Student: The target is an SH3 domain-containing protein from Rhabditida: MVLGTALARYHYDATPDEAGGTIITMNEGDELLLLERDMGDGWTRVRHRISNAEGFVPTSYLDCKWYGSSTSR

The starting antibody Fv is: VH: QVQLQQWGAGLLKPSETLSLTCGVYGESLRGHLWSWVRQPPGKRLEWIGEITHSGSTHYHPSLKSRVTISLDMSKNQFSLNLTSVTAADTAVYFCARIGIGLGSGFDPWGQGTLVTVSS VL: DIQMTQSPSFVSASVGDRVTITCRASQGDVFGVAWYQQKPGKAPKLVIYASDKLQSGVPSRFSGSGSGTEFTLTISSLQPEDFATYYCQHAFGNPSFGQGTKLEIK

Predicted structure:
């Protein structure tokens, strides 16, 4: 389920090794849907809002806004 | 493990350009954010800006007109230039990495360089 | 930008005491904070990240909690080496730091 939204703060190109289906490319300013929280490995699973590509991007490259981030956590 | 070591001149006159370099040892610059942070004597830490391995940057708005952060992938180094310095720029300057999986944390840090601007 | 305000600004405490430091964000969009320990003449040391996760190599007497706009750092049993200044920090948009809390051991 979608857990929130994010904006890509930076461009990230998946390298050929990374593009094997789990890491995706994003451009600065892209809107993303947050699918999972970072499990501590520095990667966040997202769906690109326009292309619908799904995969991981560097967590530090995102400005995230998680749904229910108020007191509910 | 990953270590950051920094160098550059620490004594400047007003209007000169501050220039510092940070060397990164033990990992590639790719996939991380590389940052400069400063601390005026007795005051809080102040983020200056950050850079990706591909050269994309963001700077603190109050410094954006005077700051340039750049990197050299072949040397695994990144640098800070701050132009037109004044006494208000006197501070300890640190390089730091935003750590993998930290979301918001800086780790590791360089050892710090005191930059004094005097007449 | 989001402002971080720490309280108290100064703590005087004895070895063995429980110490709690609070950090408040100016907006509720802050997701997670980091906590740093800084000793005079040294770089900051990351203690807590993502609000409640202990950095590798940091003693377990340190813990963090909080969400929304209010975050805390707790030292459950103060040790002599914990004398330092502590800063909170967030990184939604441009990173910013709290003003610091100086912890003095009595």
């Amino acid at each position: 389920m979608v857990l929130g939204t994010a904006l890509a703060r930076y461009h990230y190109d998946a390298t050929p090794d990374e593009a094997g289906g789990t890491i995706i490319t994003m451009n600065e300013g892209d809107e993303l849907l947050l699918l999972e929280r970072d499990m501590g490995d520095g990667w966040t699973r997202v769906r690109h809002r326009i292309s619908n590509a799904e995969g991981f991007v560097p967590t530090s490259y995102l400005d995230c806004k998680w749904y229910g981030s108020s007191t509910s956590r | 493990q990953v270590q950051l070591q920094q160098w550059g001149a620490g004594l400047l006159k007003p209007s000169e350009t501050l220039s510092l370099t940070c060397g990164v040892y033990g990992e590639s610059l790719r996939g991380h954010l590389w940052s400069w942070v400063r601390q005026p004597p007795g005051k809080r830490l102040e983020w200056i800006g950050e850079i990706t391995h591909s050269g994309s940057t963001h700077y603190h708005p109050s410094l954006k007109s005077r700051v340039t952060i750049s990197l050299d992938m072949s040397k695994n180094q990144f640098s800070l230039n701050l132009t037109s310095v004044t006494a208000a720029d006197t501070a300890v300057y640190f390089c730091a990495r935003i750590g993998i999986g930290l979301g918001s944390g800086f780790d590791p840090w360089g050892q710090g360089t005191l930059v004094t601007v005097s007449s | 930008d989001i402002q971080m305000t720490q309280s108290p600004s100064f703590v005087s405490a004895s070895v063995g005491d429980r110490v709690t430091i609070t950090c408040r964000a100016s907006q509720g969009d802050v997701f997670g904070v980091a906590w740093y320990q800084q000793k005079p003449g040294k770089a900051p040391k990351l203690v807590i990240y993502a609000s409640d996760k202990l950095q590798s190599g940091v003693p377990s007497r340190f813990s963090g909690s909080g969400s929304g706009t209010e975050f805390t750092l707790t030292i459950s049993s103060l040790q002599p080496e914990d004398f330092a200044t502590y800063y909170c920090q967030h990184a939604f948009g441009n990173p910013s730091f709290g003003q610091g809390t100086k912890l003095e051991i009595k």

Where do they meet?

Tutor: All structures and binding outcomes here are computed, not measured. Binder residues carry HC or LC for heavy or light chain, target residues have no prefix, and numbering is sequential along each chain.

HC L33, HC E50, HC T52, HC S56 and HC H58 gather around the target's Y10, with Y61 alongside. Salt bridges join HC E50 to R9 and HC R30 to E18. Each variant is compared with the template, the best design so far.

Student: HC T52 rests against Y10 and Y61, HC H58 against Y10, and LC F31 grazes W66. HC T52->V, HC H58->K and LC F31->Y: good idea or bad idea?

Tutor: Good idea; predicted affinity rises, and this becomes the template. HC V52 keeps both tyrosine contacts, while LC Y31 brushes C64 and W66. HC K58 lies along R9 and Y10 and forms a salt bridge with E28. That charge pair plausibly helps, though this variant cannot separate the substitutions.

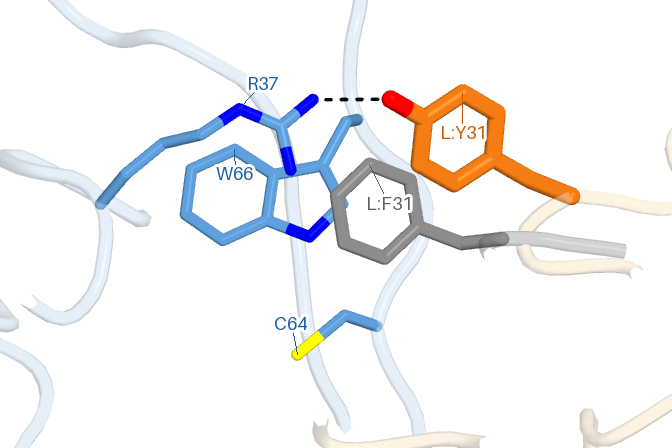
LC F31->Y near R37, C64 and W66, with the old side chain gray, the new one orange and target residues blue. Here and below, any dashes link polar atoms that lie close in one sampled model; some don't hold up in repeat predictions, and the text doesn't count them.

Student: HC L33 sits against Y10 and S60, and LC A91 just reaches D63. Would HC L33->K with LC A91->M compromise the hold?

Tutor: Yes, severely, in the prediction, so the template stays. No reliable pose emerges. Burying a charge beside Y10 could be costly, or methionine could crowd its surroundings.

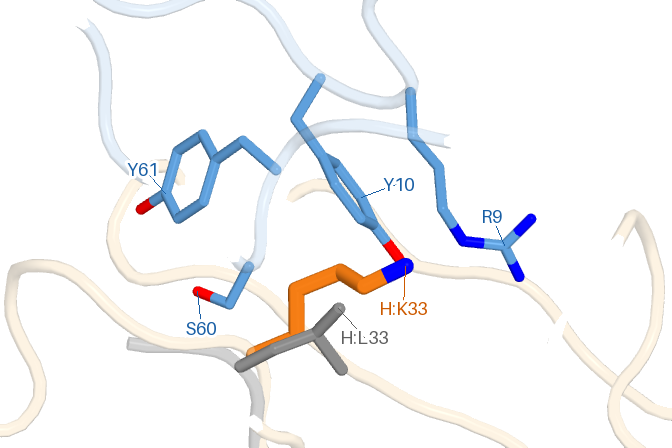
HC L33->K, overlaid on the earlier pose, with R9, Y10, S60 and Y61.

Student: HC G31, in CDR-H1, lightly touches P58, S60 and Y61. Is HC G31->R something I'd regret ordering?

Tutor: Probably; predicted binding gets far worse, and glycine stays. The binder cannot be placed with confidence, so it is only an inference that arginine is too large to fit without disturbing its neighbours.

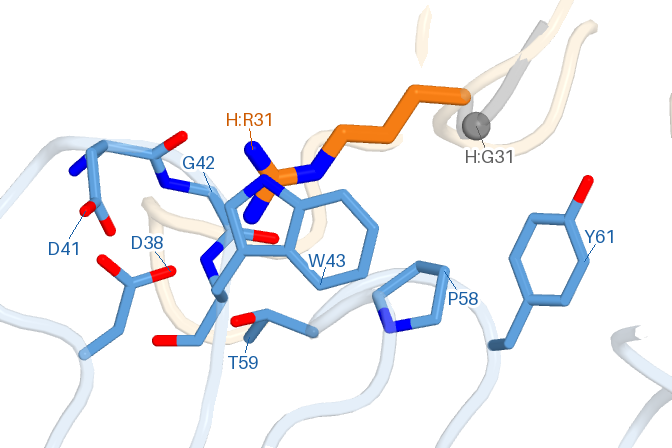
HC G31->R, overlaid on the earlier pose, with D41, W43, P58 and Y61.

Student: HC I100, in CDR-H3, leans on D41. Tell me plainly whether HC I100->G helps or harms.

Tutor: It helps predicted binding and joins the template. HC G100 only skims D38, G42 and T59, and HC I98 loses its contact with S60, so the contacts don't explain the gain. Perhaps the loop settles more easily without a greasy side chain beside an acidic patch.

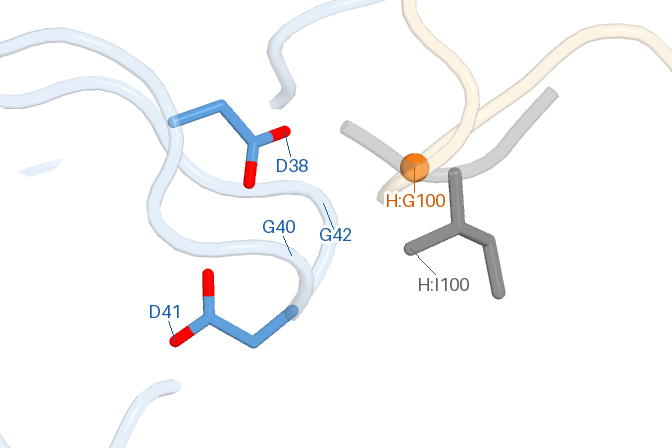
HC I100->G with D38, G40, D41 and G42.

Student: HC L33 now touches Y10, S60 and Y61, and LC Y31 rests on W66. Is HC L33->Q with LC Y31->L favourable or unfavourable?

Tutor: Strongly unfavourable as modelled, with no trustworthy pose, and neither is kept. Glutamine puts a polar amide where leucine meets two rings, while the LC substitution removes an aromatic partner for W66. Either could be responsible.

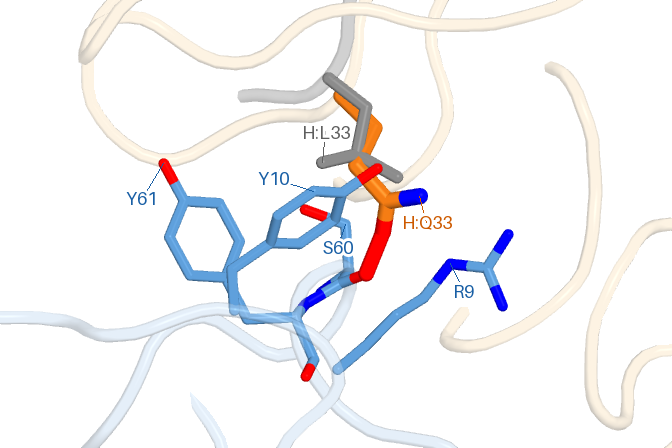
HC L33->Q with R9, Y10, S60 and Y61.

Student: HC S56 touches Y10, and the backbone of LC G93 hydrogen-bonds to R9 and D63. HC S56->Y with LC G93->E: good idea or bad?

Tutor: Bad idea; predicted binding drops sharply, and the template stands. The pose is uncertain. Tyrosine may crowd Y10, or glutamate may distort that backbone while bringing negative charge near D63.

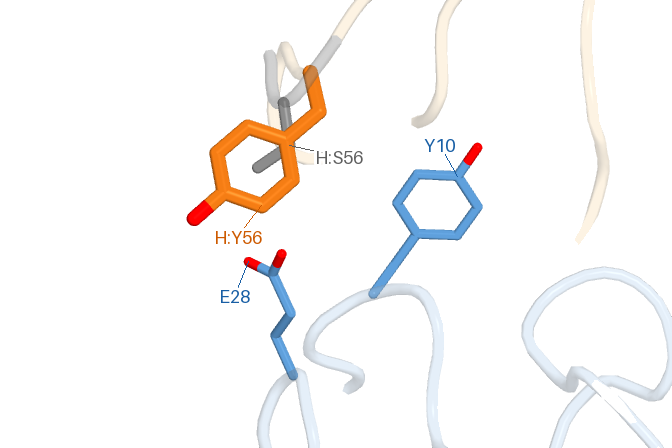
HC S56->Y with Y10 and E28.

Student: HC L102, in CDR-H3, has no consistent target contact. Would HC L102->N compromise the hold?

Tutor: Unlikely; the hold is predicted to tighten, and the template takes it on. HC N102 nestles against C64 and hydrogen-bonds to its backbone. A short amide suits exposed backbone on a strand, which probably explains the benefit.

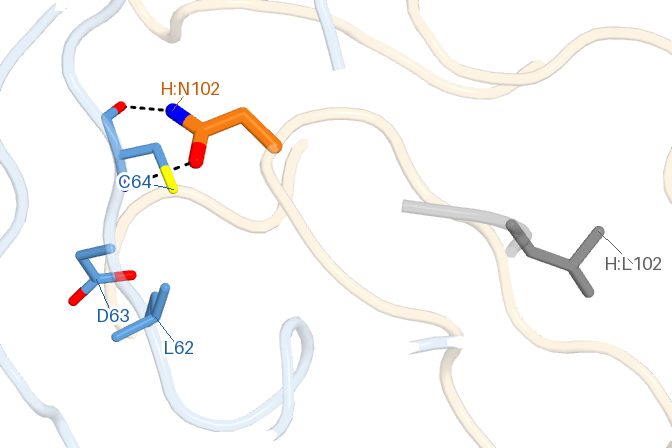
HC L102->N, with the old binder overlaid on the new pose, beside L62, D63 and C64.

Student: HC V52 contacts Y10 and Y61, LC F92 lies over D63 and K65, and LC G93 has its backbone bonds to R9 and D63. Would I regret ordering HC V52->L, LC F92->Q and LC G93->D together?

Tutor: Probably; computed binding is much worse, and none carries forward. Without a dependable pose, the cause stays open. Leucine may fit the tyrosines poorly, glutamine gives up a broad ring surface, and aspartate may repel D63.

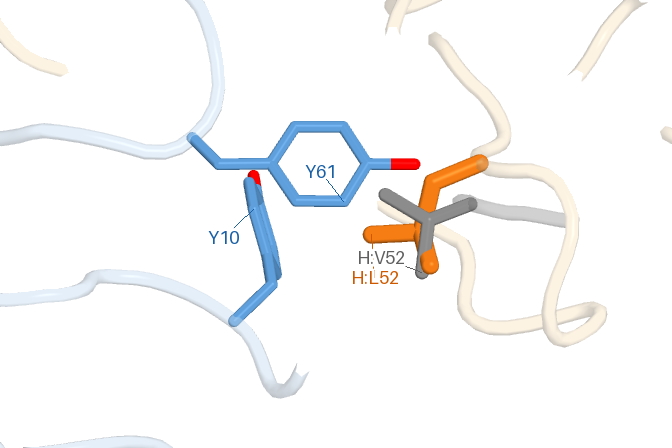
HC V52->L with Y10 and Y61.

Student: HC H53 presses on Y12 and hydrogen-bonds to Y61, while HC N102 bonds to the C64 backbone. Plainly, does HC H53->L with HC N102->R help or harm?

Tutor: It harms predicted binding greatly, so the template is unchanged. HC L53 merely grazes Y61, and HC R102 finds no lasting partner. Both positions lose their hydrogen bonds, and both losses may contribute.

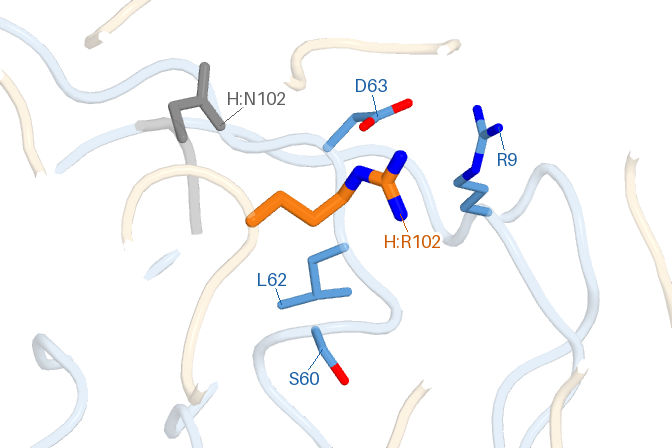
HC N102->R, with the old binder overlaid on the new pose, beside R9, S60, L62 and D63.

Student: In this template HC G31 brushes Y12, P58, S60 and Y61. State whether HC G31->R is favourable here.

Tutor: Very unfavourable, by prediction, and it is dropped. HC R31 does hydrogen-bond to the D41 backbone and lie against W43. However, HC R30 loses its hydrogen bonds to Y12 and the D13 backbone, and HC H53 comes off Y12. The new contacts apparently cost more valuable ones nearby.

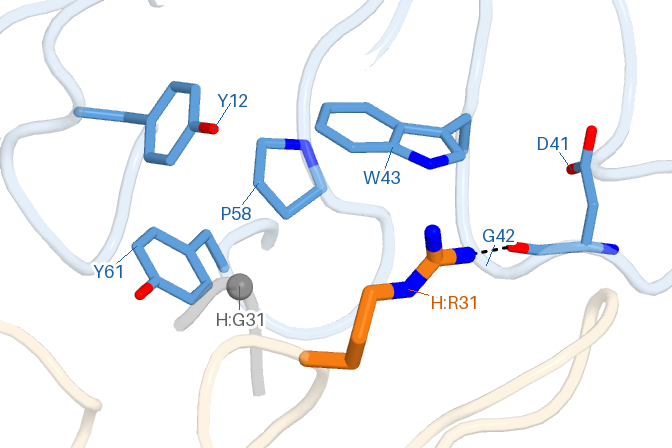
HC G31->R with Y12, D41, W43 and Y61.

Student: HC G31 keeps those light contacts, and LC N94 hydrogen-bonds to R9. HC G31->R plus LC N94->R: good idea or bad?

Tutor: Bad idea; expected binding falls steeply, no convincing pose appears, and the template stays. Besides the likely disturbance in CDR-H1, the LC substitution replaces a partner of R9 with a charge that could repel it.

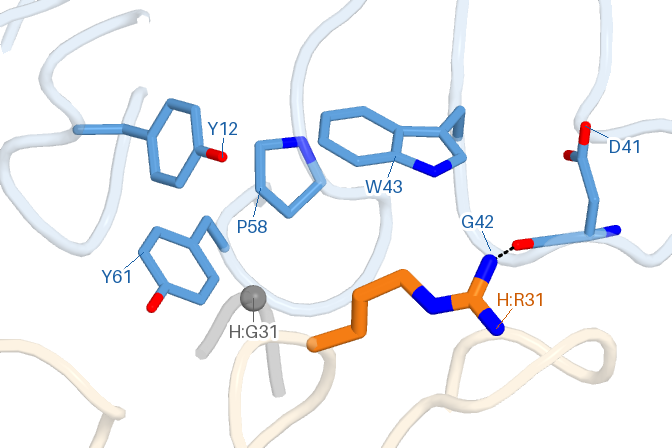
HC G31->R with Y12, G42, W43 and P58.

Student: HC G101 shares a backbone-to-backbone hydrogen bond with T59. Would HC G101->R compromise the hold?

Tutor: Yes, the modelled hold weakens, so glycine remains. The T59 bond disappears, and HC R101 lies against R9, positive beside positive. LC F92 gains contact with C64, but that seems insufficient compensation.

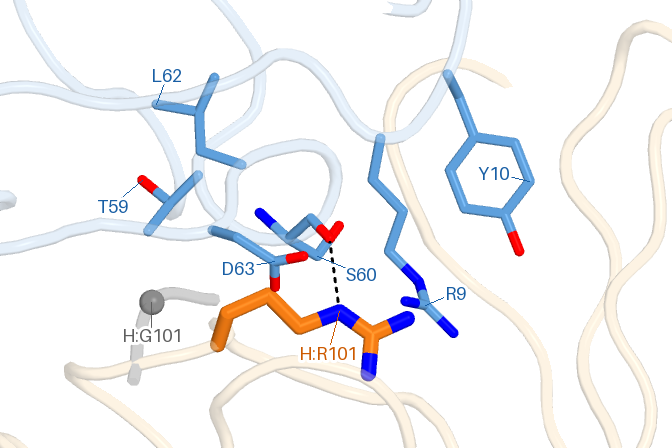
HC G101->R with R9, Y10, T59 and S60.

Student: LC F92, in CDR-L3, covers D63 and K65. Is LC F92->E something I'd regret ordering?

Tutor: Probably; predicted binding gets worse, and phenylalanine stays. LC E92 puts its negative charge near D63. LC G93 also loses its backbone bond to D63, and LC N94 its bond to R9, suggesting that repulsion and lost packing unsettle the loop.

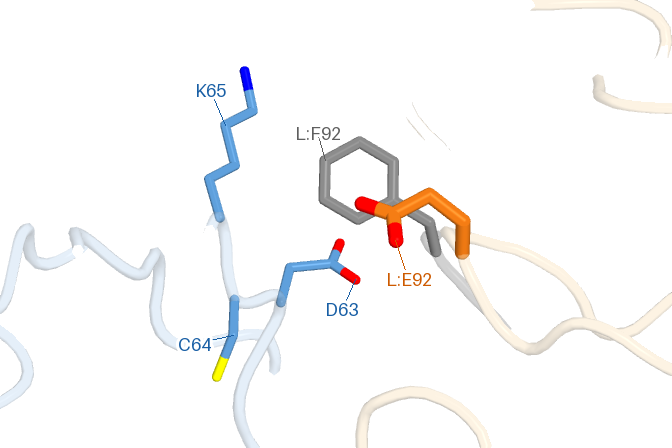
LC F92->E with D63, C64 and K65.

Student: HC G99 scarcely reaches S60, and HC S104 has no stable contact. Tell me whether HC G99->Y with HC S104->N helps or harms.

Tutor: It helps in the prediction, and both enter the template. HC Y99 rests on D41 and hydrogen-bonds to the G40 backbone, while HC N104 meets S60. Tyrosine offers both a ring and a polar tip, which may suit that target loop, but either substitution could supply the gain.

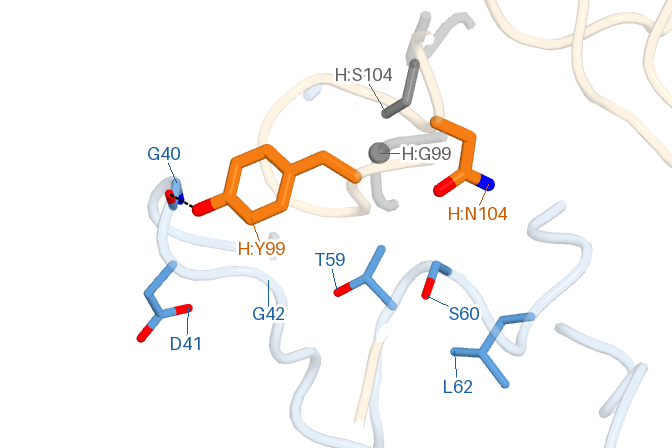
HC G99->Y and HC S104->N with G40, D41, T59 and S60.

Student: HC K58 lies along R9 and Y10 and pairs with E28. Is HC K58->H favourable or unfavourable?

Tutor: Unfavourable as computed, so lysine stays. Histidine touches Y10 and hydrogen-bonds to it, but the E28 salt bridge goes, as does the bond from LC N94 to R9. This reversal isolates the position and suggests that lysine's reach and charge matter.

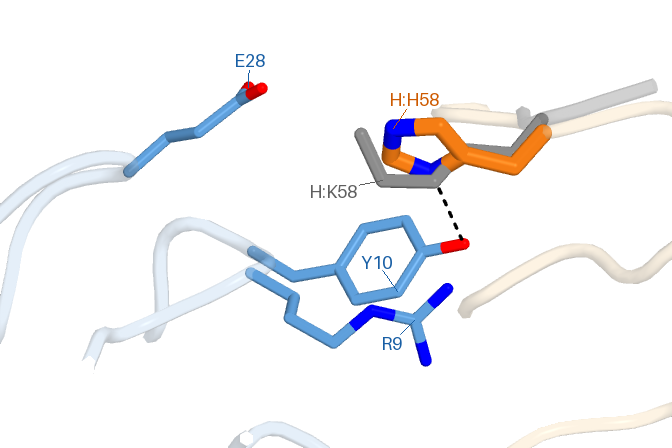
HC K58->H with R9, Y10 and E28.

Student: Which design comes out best overall?

Tutor: The one carrying HC T52->V, HC H58->K, HC G99->Y, HC I100->G, HC L102->N, HC S104->N and LC F31->Y. It is predicted to bind far better than the start, with a confidently modelled interface. Its sequence is: VH: QVQLQQWGAGLLKPSETLSLTCGVYGESLRGHLWSWVRQPPGKRLEWIGEIVHSGSTKYHPSLKSRVTISLDMSKNQFSLNLTSVTAADTAVYFCARIYGGNGNGFDPWGQGTLVTVSS VL: DIQMTQSPSFVSASVGDRVTITCRASQGDVYGVAWYQQKPGKAPKLVIYASDKLQSGVPSRFSGSGSGTEFTLTISSLQPEDFATYYCQHAFGNPSFGQGTKLEIK

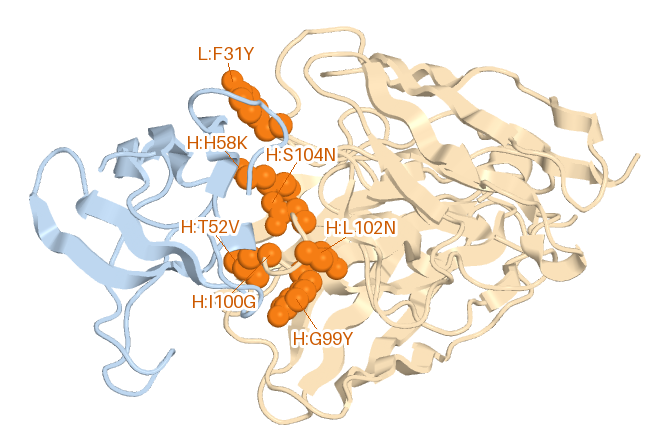
The whole final complex, with the target pale blue, the binder pale orange and side chains that differ from the start as orange spheres.

Student: So what does this target want from a binder?

Tutor: The predictions favor nonpolar side chains against Y10 and Y61, as HC L33 and HC V52 provide, though neither is tested alone. Around them sit complementary charges: HC K58 for E28, HC E50 for R9 and HC R30 for E18. HC H53 links Y12 and Y61.

In CDR-H3 they favor glycine at HC 100 and HC 101, a short amide at HC 102 for the C64 backbone, and HC Y99 together with HC N104. In CDR-L3 they favor keeping the ring of LC F92 and the hydrogen bonds of LC G93 and LC N94.

They argue against arginine at HC 31, positive charge beside R9 and negative charge beside D63. Polar replacements for HC L33 also look risky, although that evidence comes only from combined substitutions.